# A nanobody against methionine sulfoxide reductase MsrA

The surface this nanobody covers on peptide methionine sulfoxide reductase MsrA consists of a short strand, the start of a helix and several loops, one of which carries a tryptophan. The structures and outcomes that follow all come from a structural model, so they are plausible predictions that no experiment has checked.

Target sequence: MNDAQRRETATFAAGCFWGVEAAFRAVKGVVATRVGYTGGWKERPTYEEVCSRTTGHAEAVEVTFDPAQLSYDELLEVFWGCHDPTQLNRQGPDVGTNYRSAIFCHSVRQELAATASREREQRSGRHSRPIVTEITAAATFWQAEEYHQQYLEKRGGGSCHW

Starting nanobody: QVQLQESGGGLVQAGGSLRLSCAASGTLFSLYPMGWYRQAPGKQREWVAGITPTGITGYADFVKGRFTISRDNAKNTVFLQMNSLKPEDTAVYYCNRIGSRFEGDDVPWGKGTQVTVSS

Predicted complex (target, then binder):
Amino acid sequence: MNDAQRRETATFAAGCFWGVEAAFRAVKGVVATRVGYTGGWKERPTYEEVCSRTTGHAEAVEVTFDPAQLSYDELLEVFWGCHDPTQLNRQGPDVGTNYRSAIFCHSVRQELAATASREREQRSGRHSRPIVTEITAAATFWQAEEYHQQYLEKRGGGSCHW
Amino acid sequence: QVQLQESGGGLVQAGGSLRLSCAASGTLFSLYPMGWYRQAPGKQREWVAGITPTGITGYADFVKGRFTISRDNAKNTVFLQMNSLKPEDTAVYYCNRIGSRFEGDDVPWGKGTQVTVSS
Repeated sequence: MNDAQRRETATFAAGCFWGVEAAFRAVKGVVATRVGYTGGWKERPTYEEVCSRTTGHAEAVEVTFDPAQLSYDELLEVFWGCHDPTQLNRQGPDVGTNYRSAIFCHSVRQELAATASREREQRSGRHSRPIVTEITAAATFWQAEEYHQQYLEKRGGGSCHW
Repeated sequence: QVQLQESGGGLVQAGGSLRLSCAASGTLFSLYPMGWYRQAPGKQREWVAGITPTGITGYADFVKGRFTISRDNAKNTVFLQMNSLKPEDTAVYYCNRIGSRFEGDDVPWGKGTQVTVSS
């Protein structure tokens, strides 16, 4: 037995990644998070390039978790609960393809789980409009600059509102 | 194994049009962003256009509205409509998935399709 635990990675986009990261970091079984850009075509994008909406990237959170403590399905429930997944290419006042709702799957098992979860969430009665969340294969995750990482936590633990 | 086959290139006069196609084998095409790239002699391969699984598109600055990328997920095919072609568009054009793989290996580049634009 070694000190490194087997860990699983999940990647989600649900609007501005500051609040989304804070939401996932609050969950028992989440080991680490980082914020960044994924799902587009521009290599090594800057924050400014992503905000111009020319890179195809979404603002995303990569979550490392312990599957013995926290299931991927439980992370999906956090995901659905932290944003409005019926808003196409926007999240509240944040307008643009970089703020889209998306799940970036790291395996066939995650893709199947995400698809089934979206169907359940659609039928849940919690949403009056169709869910528009993109389900796609995980791609290179471009870590955002250090000042973006744990942004709300670094500001004295400021609360994340949902 | 995913394989990529580009077609639709040829010789065309400046101002003309071509439609490139890229057929992909494999079961996971619809899960990937796809891109068109080009390589002129003596130059590095460069990104031309991209399209996400749900149809969000983008283009390199030199395209300037002349090209349109599209995809048909049911047929595992991505297209590049090229209008108002210029001699500087002369290159071998390639398609590929954008970003890391979902289930392991990188997808090998195809043979590409030659586009030659005469002045």

Residues are numbered sequentially along each chain, without an antibody numbering scheme. In the binder's first recognition loop, CDR1, Leu31 rests against target Glu111, Thr136 and Ala137, while its main chain hydrogen-bonds to Thr136 and the backbone of Ala137. Binder Tyr32 also meets that alanine. In CDR2, Thr54 hydrogen-bonds to target Glu134, and Ile56 lies against target Thr97 and Arg100. The binder's framework Trp47 and CDR3 Ile98 both contact target Trp41, and CDR3 Phe102 sits against target His106.

Each round applies one or more swaps to the best design so far, and only improvements are carried forward.

## The binder face around target Trp41

Round 1, Y32A+G58L+I98K, is predicted to impair binding. The swaps remove a ring from target Ala137, add bulk near target Trp41 and put a charge where binder Ile98 meets that tryptophan. Any of these could disturb nonpolar packing, but the model cannot place the variant reliably, so its new contacts are unknown.

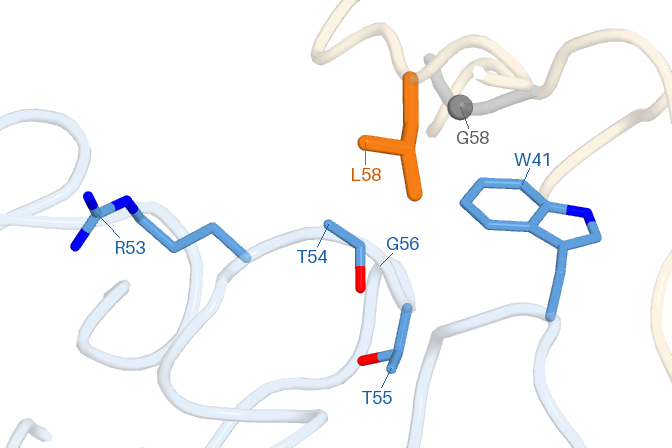
G58L is shown near target Trp41 and Arg53 to Gly56, with the old side chain gray, the new one orange and the target's residues blue. Throughout, dashed lines are the polar contacts of just the one model drawn; the text goes by what most predictions agree on, which may be fewer bonds.

In round 2, T57E gives weaker predicted binding. Binder Thr57 only grazes target Trp41, and no dependable arrangement emerges for the glutamate variant. So faint a contact does not explain the result, although losing a branched side chain might alter the shape of CDR2.

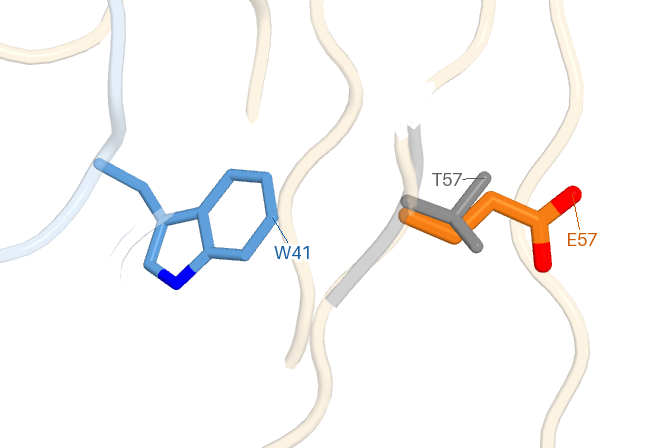
T57E is shown beside target Trp41.

Round 3 combines I56L+T57P+F102R, and the predicted effect is strongly negative. Leucine reshapes the contact with target Thr97 and Arg100, proline constrains the CDR2 backbone, and arginine replaces the ring lying on target His106. With no trustworthy complex to inspect, all three remain suspects.

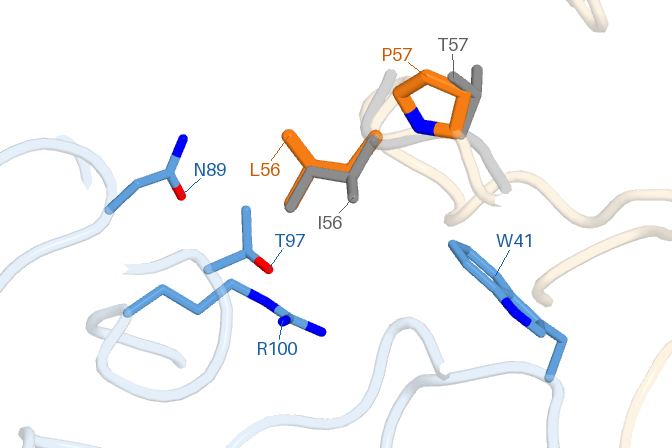
I56L+T57P is shown with target Trp41, Asn89, Thr97 and Arg100.

## The CDR3 and CDR2 loops

With I98W+F102L+E103W in round 4, predicted binding is much weaker. Binder Ile98 and Phe102 originally meet target Trp41 and His106, respectively, while binder Glu103 has no consistent partner. The bulky tryptophans may be hard to accommodate, or leucine may replace the ring poorly; the variant's position is too uncertain to tell.

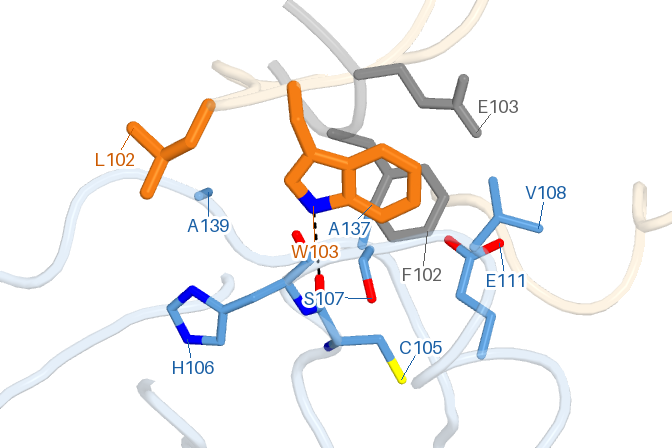
F102L+E103W is shown with target Cys105 to Val108, Glu111, Ala137 and Ala139.

Round 5, I51L+S100R+E103S, is predicted to be very damaging. Binder Ile51 only brushes target Trp41, and binder Ser100 lies lightly along target Ala138 to Thr140. A long arginine could crowd that stretch, but the sparse old contacts and the lack of a reliable new structure leave the cause open.

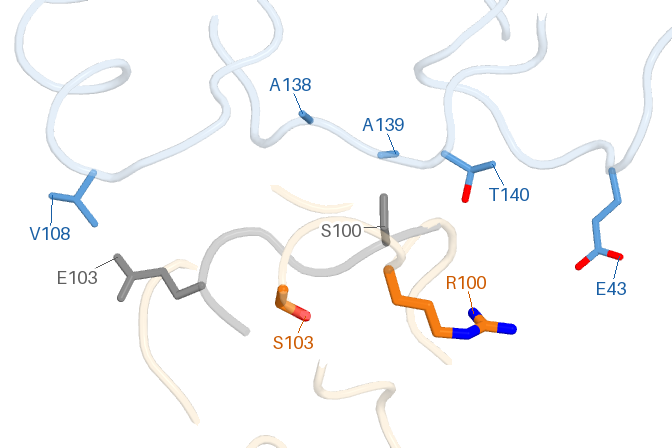
S100R+E103S is shown with target Glu43, Val108 and Ala138 to Thr140.

The single swap of round 6, I56T, is predicted to impair binding severely. Threonine keeps the branching of isoleucine but is smaller and more polar. The model finds no convincing placement, possibly because less hydrocarbon is available to cover target Thr97 and Arg100.

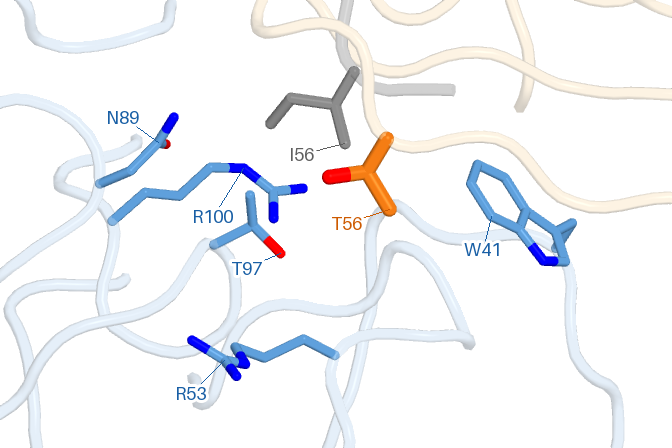
I56T is shown among target Trp41, Arg53, Asn89, Thr97 and Arg100.

For G50D in round 7, the predicted effect is large and negative. Binder Gly50 is just within reach of target Trp41. Aspartate would introduce bulk and a charge that is costly to shield from water beside an aromatic ring, though no secure model of the complex confirms this.

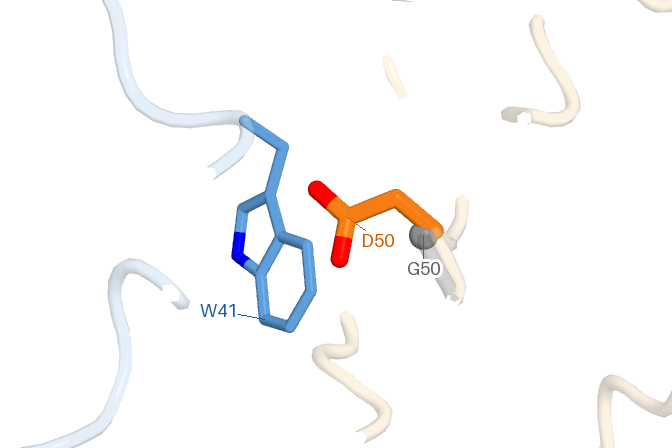
G50D is shown near target Trp41, with the variant laid onto the earlier design's pose.

Round 8 makes the swap I56Q, and predicted binding is far weaker. Glutamine has the length to reach target Thr97 and Arg100, yet the variant has no well-defined position. Since a short and a long polar replacement both fare badly, this patch probably prefers a nonpolar partner. Even arginine offers a hydrocarbon stem for such packing.

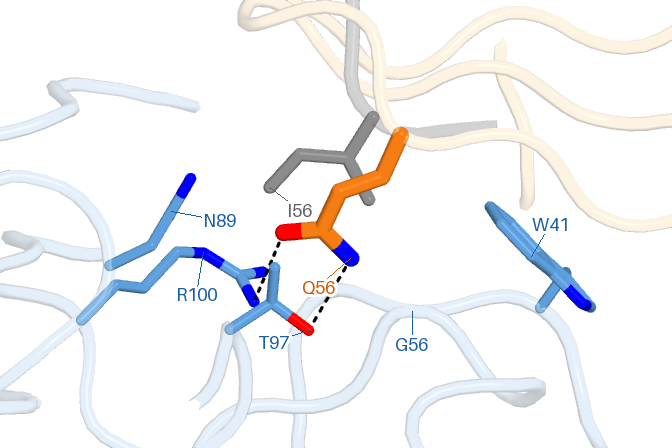
I56Q is shown among target Trp41, Gly56, Asn89, Thr97 and Arg100.

## The target strand from Glu134 to Ala138

Round 9, P33Y+S100Y+F102Y, is predicted to be highly damaging. Binder Pro33 skims target Gly39 and Thr136, and binder Ser100 skims the end of the strand. Large rings at these sites may not fit, and the ring on target His106 also acquires a hydroxyl. The new contacts cannot be assigned with confidence.

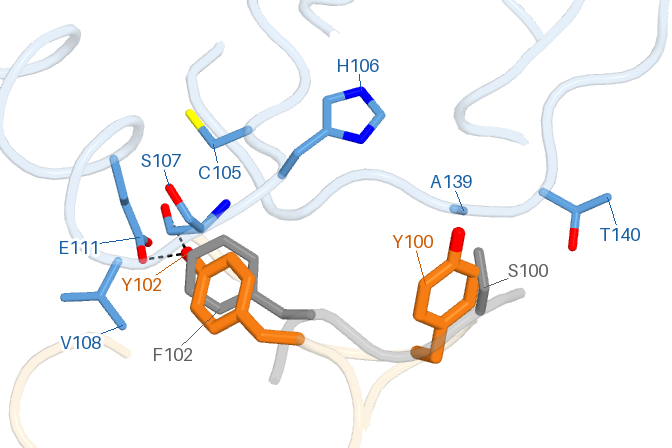
S100Y+F102Y is shown with target Cys105 to Val108, Glu111, Ala139 and Thr140.

In round 10, L31E is predicted to impair binding greatly. The binder's leucine lies against target Glu111, Thr136 and Ala137, so glutamate would bring like charges together. Repulsion could unsettle the nearby main-chain hydrogen bonds, although the variant cannot be placed well enough to check.

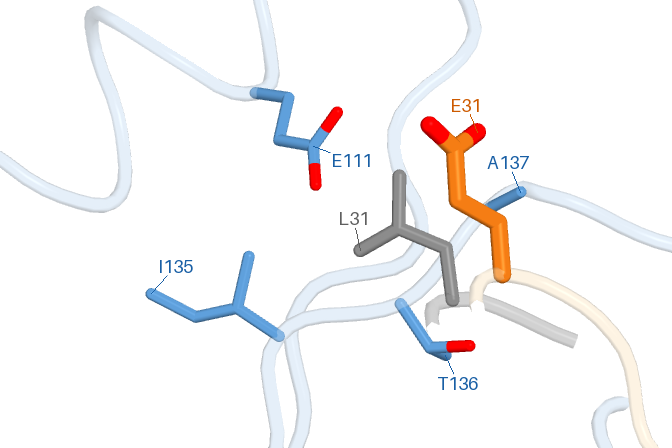
L31E is shown with target Glu111 and Ile135 to Ala137.

In round 11, R101T is predicted to improve binding greatly. Binder Arg101 hardly reaches target Ala138, whereas Thr101 hydrogen-bonds to that residue's backbone through both its main chain and its side chain, and rests on target Ala139. Binder Ser100 and the main chain of binder Phe102 also gain bonds to the Ala138 backbone, and binder Pro53 settles against target Glu134.

Threonine favors extended backbone conformations, so it plausibly helps CDR3 lie along the strand. R101T is carried forward in the best design so far.

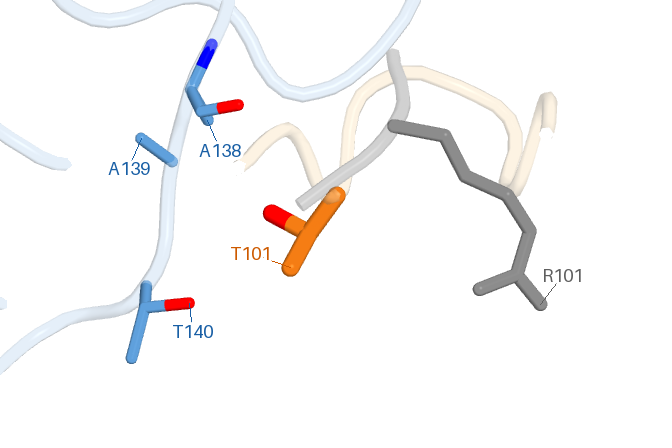
R101T is shown beside target Ala138, Ala139 and Thr140.

Round 12 introduces L31E+P33K+T101E, with a strongly negative predicted effect. It repeats the acidic swap near target Glu111, adds lysine near target Gly39 and removes the threonine bonded to target Ala138. No reliable complex results. L31E is already unfavorable alone, so little can be inferred about the other swaps.

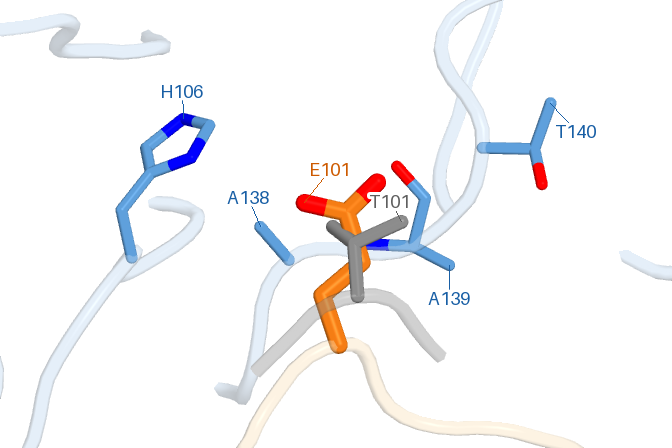
T101E is shown with target His106 and Ala138 to Thr140.

After T101F in round 13, predicted binding is much weaker. Phenylalanine makes only glancing contact with target Ala138 and Ala139. The hydrogen bonds from binder positions 100 to 102 disappear, and binder Leu31 loses its packing against target Ile135. Arginine and phenylalanine both engage this site poorly, which suggests that it suits a compact side chain able to bond to the backbone.

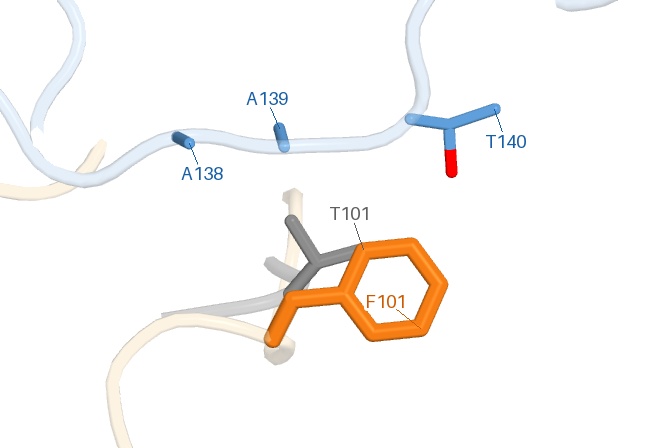
T101F is shown beside target Ala138, Ala139 and Thr140.

Round 14, T54A, is predicted to be very damaging. Alanine still touches target Glu134 but has no hydroxyl to bond with it. Binder Pro53 also loses its packing there, and binder Thr101 and Phe102 give up hydrogen bonding to target Ala138, though the Thr101 main-chain bond remains. A small change in CDR2 thus seems to alter how the binder sits farther along the strand.

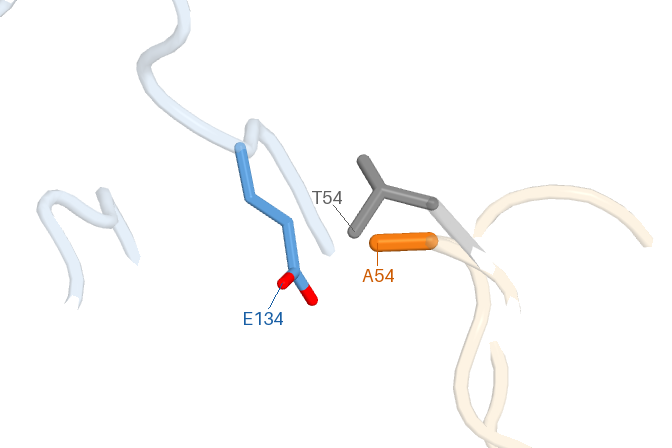
T54A is shown beside target Glu134.

## The target's Gly39 to Trp41 loop and the neighboring strand

Round 15 applies G50D to the design carrying Thr101, and predicted binding is again far weaker. The glycine's light contact with target Trp41 gives way to a complex that cannot be modelled with confidence. Better strand contacts apparently do not make up for an aspartate here.

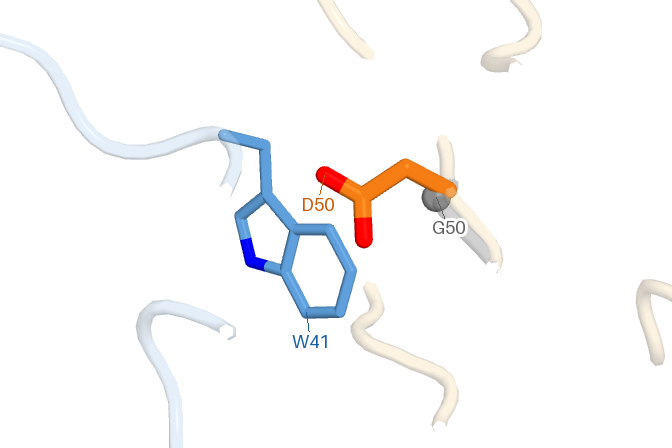
G50D is shown beside target Trp41, with the variant superimposed on the earlier design's pose.

For P33R+P53T+G99P in round 16, the predicted effect is positive. Where binder Pro33 only skims the surface, Arg33 lies against target Gly39 and hydrogen-bonds to the backbone of target Gly40. Glycines leave their backbone accessible, which suits a long hydrogen-bond donor. Binder Thr53 touches the strand more lightly than the proline it replaces, and binder Pro99 just brushes target Ala139, though it may stiffen CDR3.

The gain comes despite lost hydrogen bonds from binder Thr54 to target Glu134 and from the main chain of binder Phe102 to target Ala138, so neither appears indispensable. No variant separates the three swaps, and they enter the best design so far together.

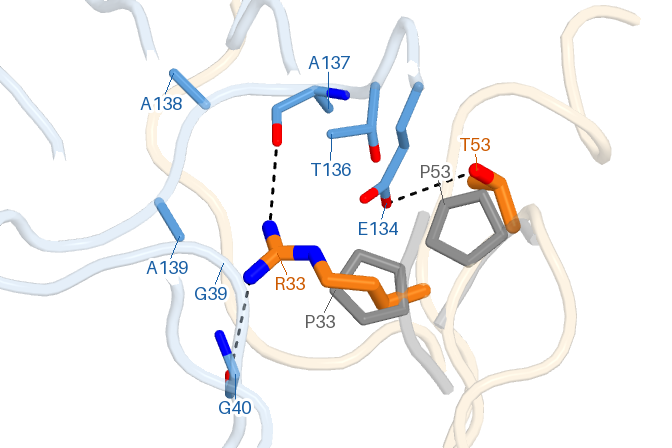
P33R+P53T is shown with target Gly39, Gly40, Glu134 and Thr136 to Ala139.

Round 17, L31Y+T53N+F102L, is predicted to impair binding. Binder Tyr31 keeps the main-chain bonds and trades target Ile135 for Cys105, while binder Asn53 bonds to the Ile135 backbone. Binder Phe102 by now spans target Cys105 to Val108 and Ala137, but leucine gives up Cys105 and Val108. Binder Arg33 switches its bond from target Gly40 to Thr136, and binder Glu103 loses its packing against target Ser107. The lost contacts may outweigh the new ones, though no single swap can be blamed.

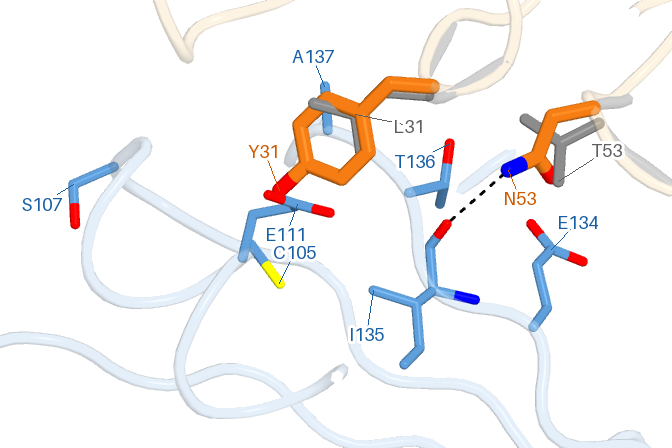
L31Y+T53N is shown with target Cys105, Ser107, Glu111 and Glu134 to Ala137.

With Y32Q+G50Y+T54Q in round 18, predicted binding is much weaker. Binder Tyr50 gains contact with target Trp41 and Gly56, and binder Gln54 bonds to the backbone of target Val132 and Thr133 while staying against Glu134. However, binder Gln32 scarcely reaches target Ala137, binder Leu31 loses its packing against target Thr136 and Ala137, and binder Arg33 loses its bond to target Gly40. The larger CDR2 residues may push CDR1 out of place, or the missing Tyr32 ring may loosen it directly.

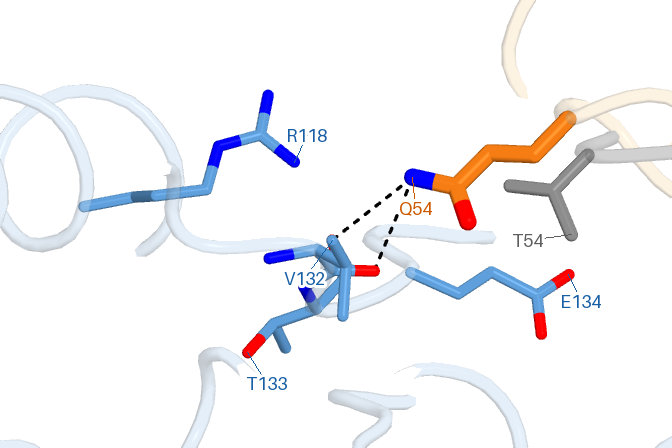
T54Q is shown with target Arg118 and Val132 to Glu134.

## The interface as a whole

The best design overall comes from round 16 and carries P33R+P53T+G99P+R101T. Its predicted binding is far stronger than that of the starting nanobody, and the model has moderate confidence in its interface.

Final nanobody: QVQLQESGGGLVQAGGSLRLSCAASGTLFSLYRMGWYRQAPGKQREWVAGITTTGITGYADFVKGRFTISRDNAKNTVFLQMNSLKPEDTAVYYCNRIPSTFEGDDVPWGKGTQVTVSS

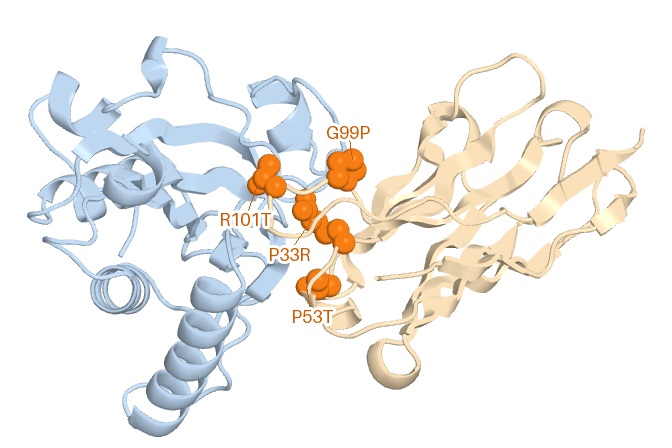
The whole final complex is shown with the target pale blue, the binder pale orange and the side chains that differ from the start as orange spheres.

The predictions favor a binder that pairs with the backbone of the target strand, through binder Leu31 at target Ala137 and binder Ser100 and Thr101 at target Ala138. A compact, hydroxyl-bearing residue at binder position 101 has the clearest support from single swaps. Binder Arg33 extends backbone recognition to target Gly40, although it is favored only as part of a set with Thr53 and Pro99.

Around these bonds, the preferred packing uses a nonpolar residue at binder position 31, isoleucine at 56 against target Thr97 and Arg100, and threonine at 54 beside target Glu134. Binder Trp47 and Thr52 cover target Trp41, and binder Glu103 bonds to the backbone of target Val108. The rings of binder Tyr32 and Phe102 also appear worth keeping, though that evidence comes from combined swaps.

The predictions argue against acidic residues at binder positions 31, 50 and 57, polar replacements at 56, alanine at 54, and arginine or phenylalanine at 101. They also disfavor gaining new contacts at the expense of the existing fit of CDR1 and CDR3 along the strand.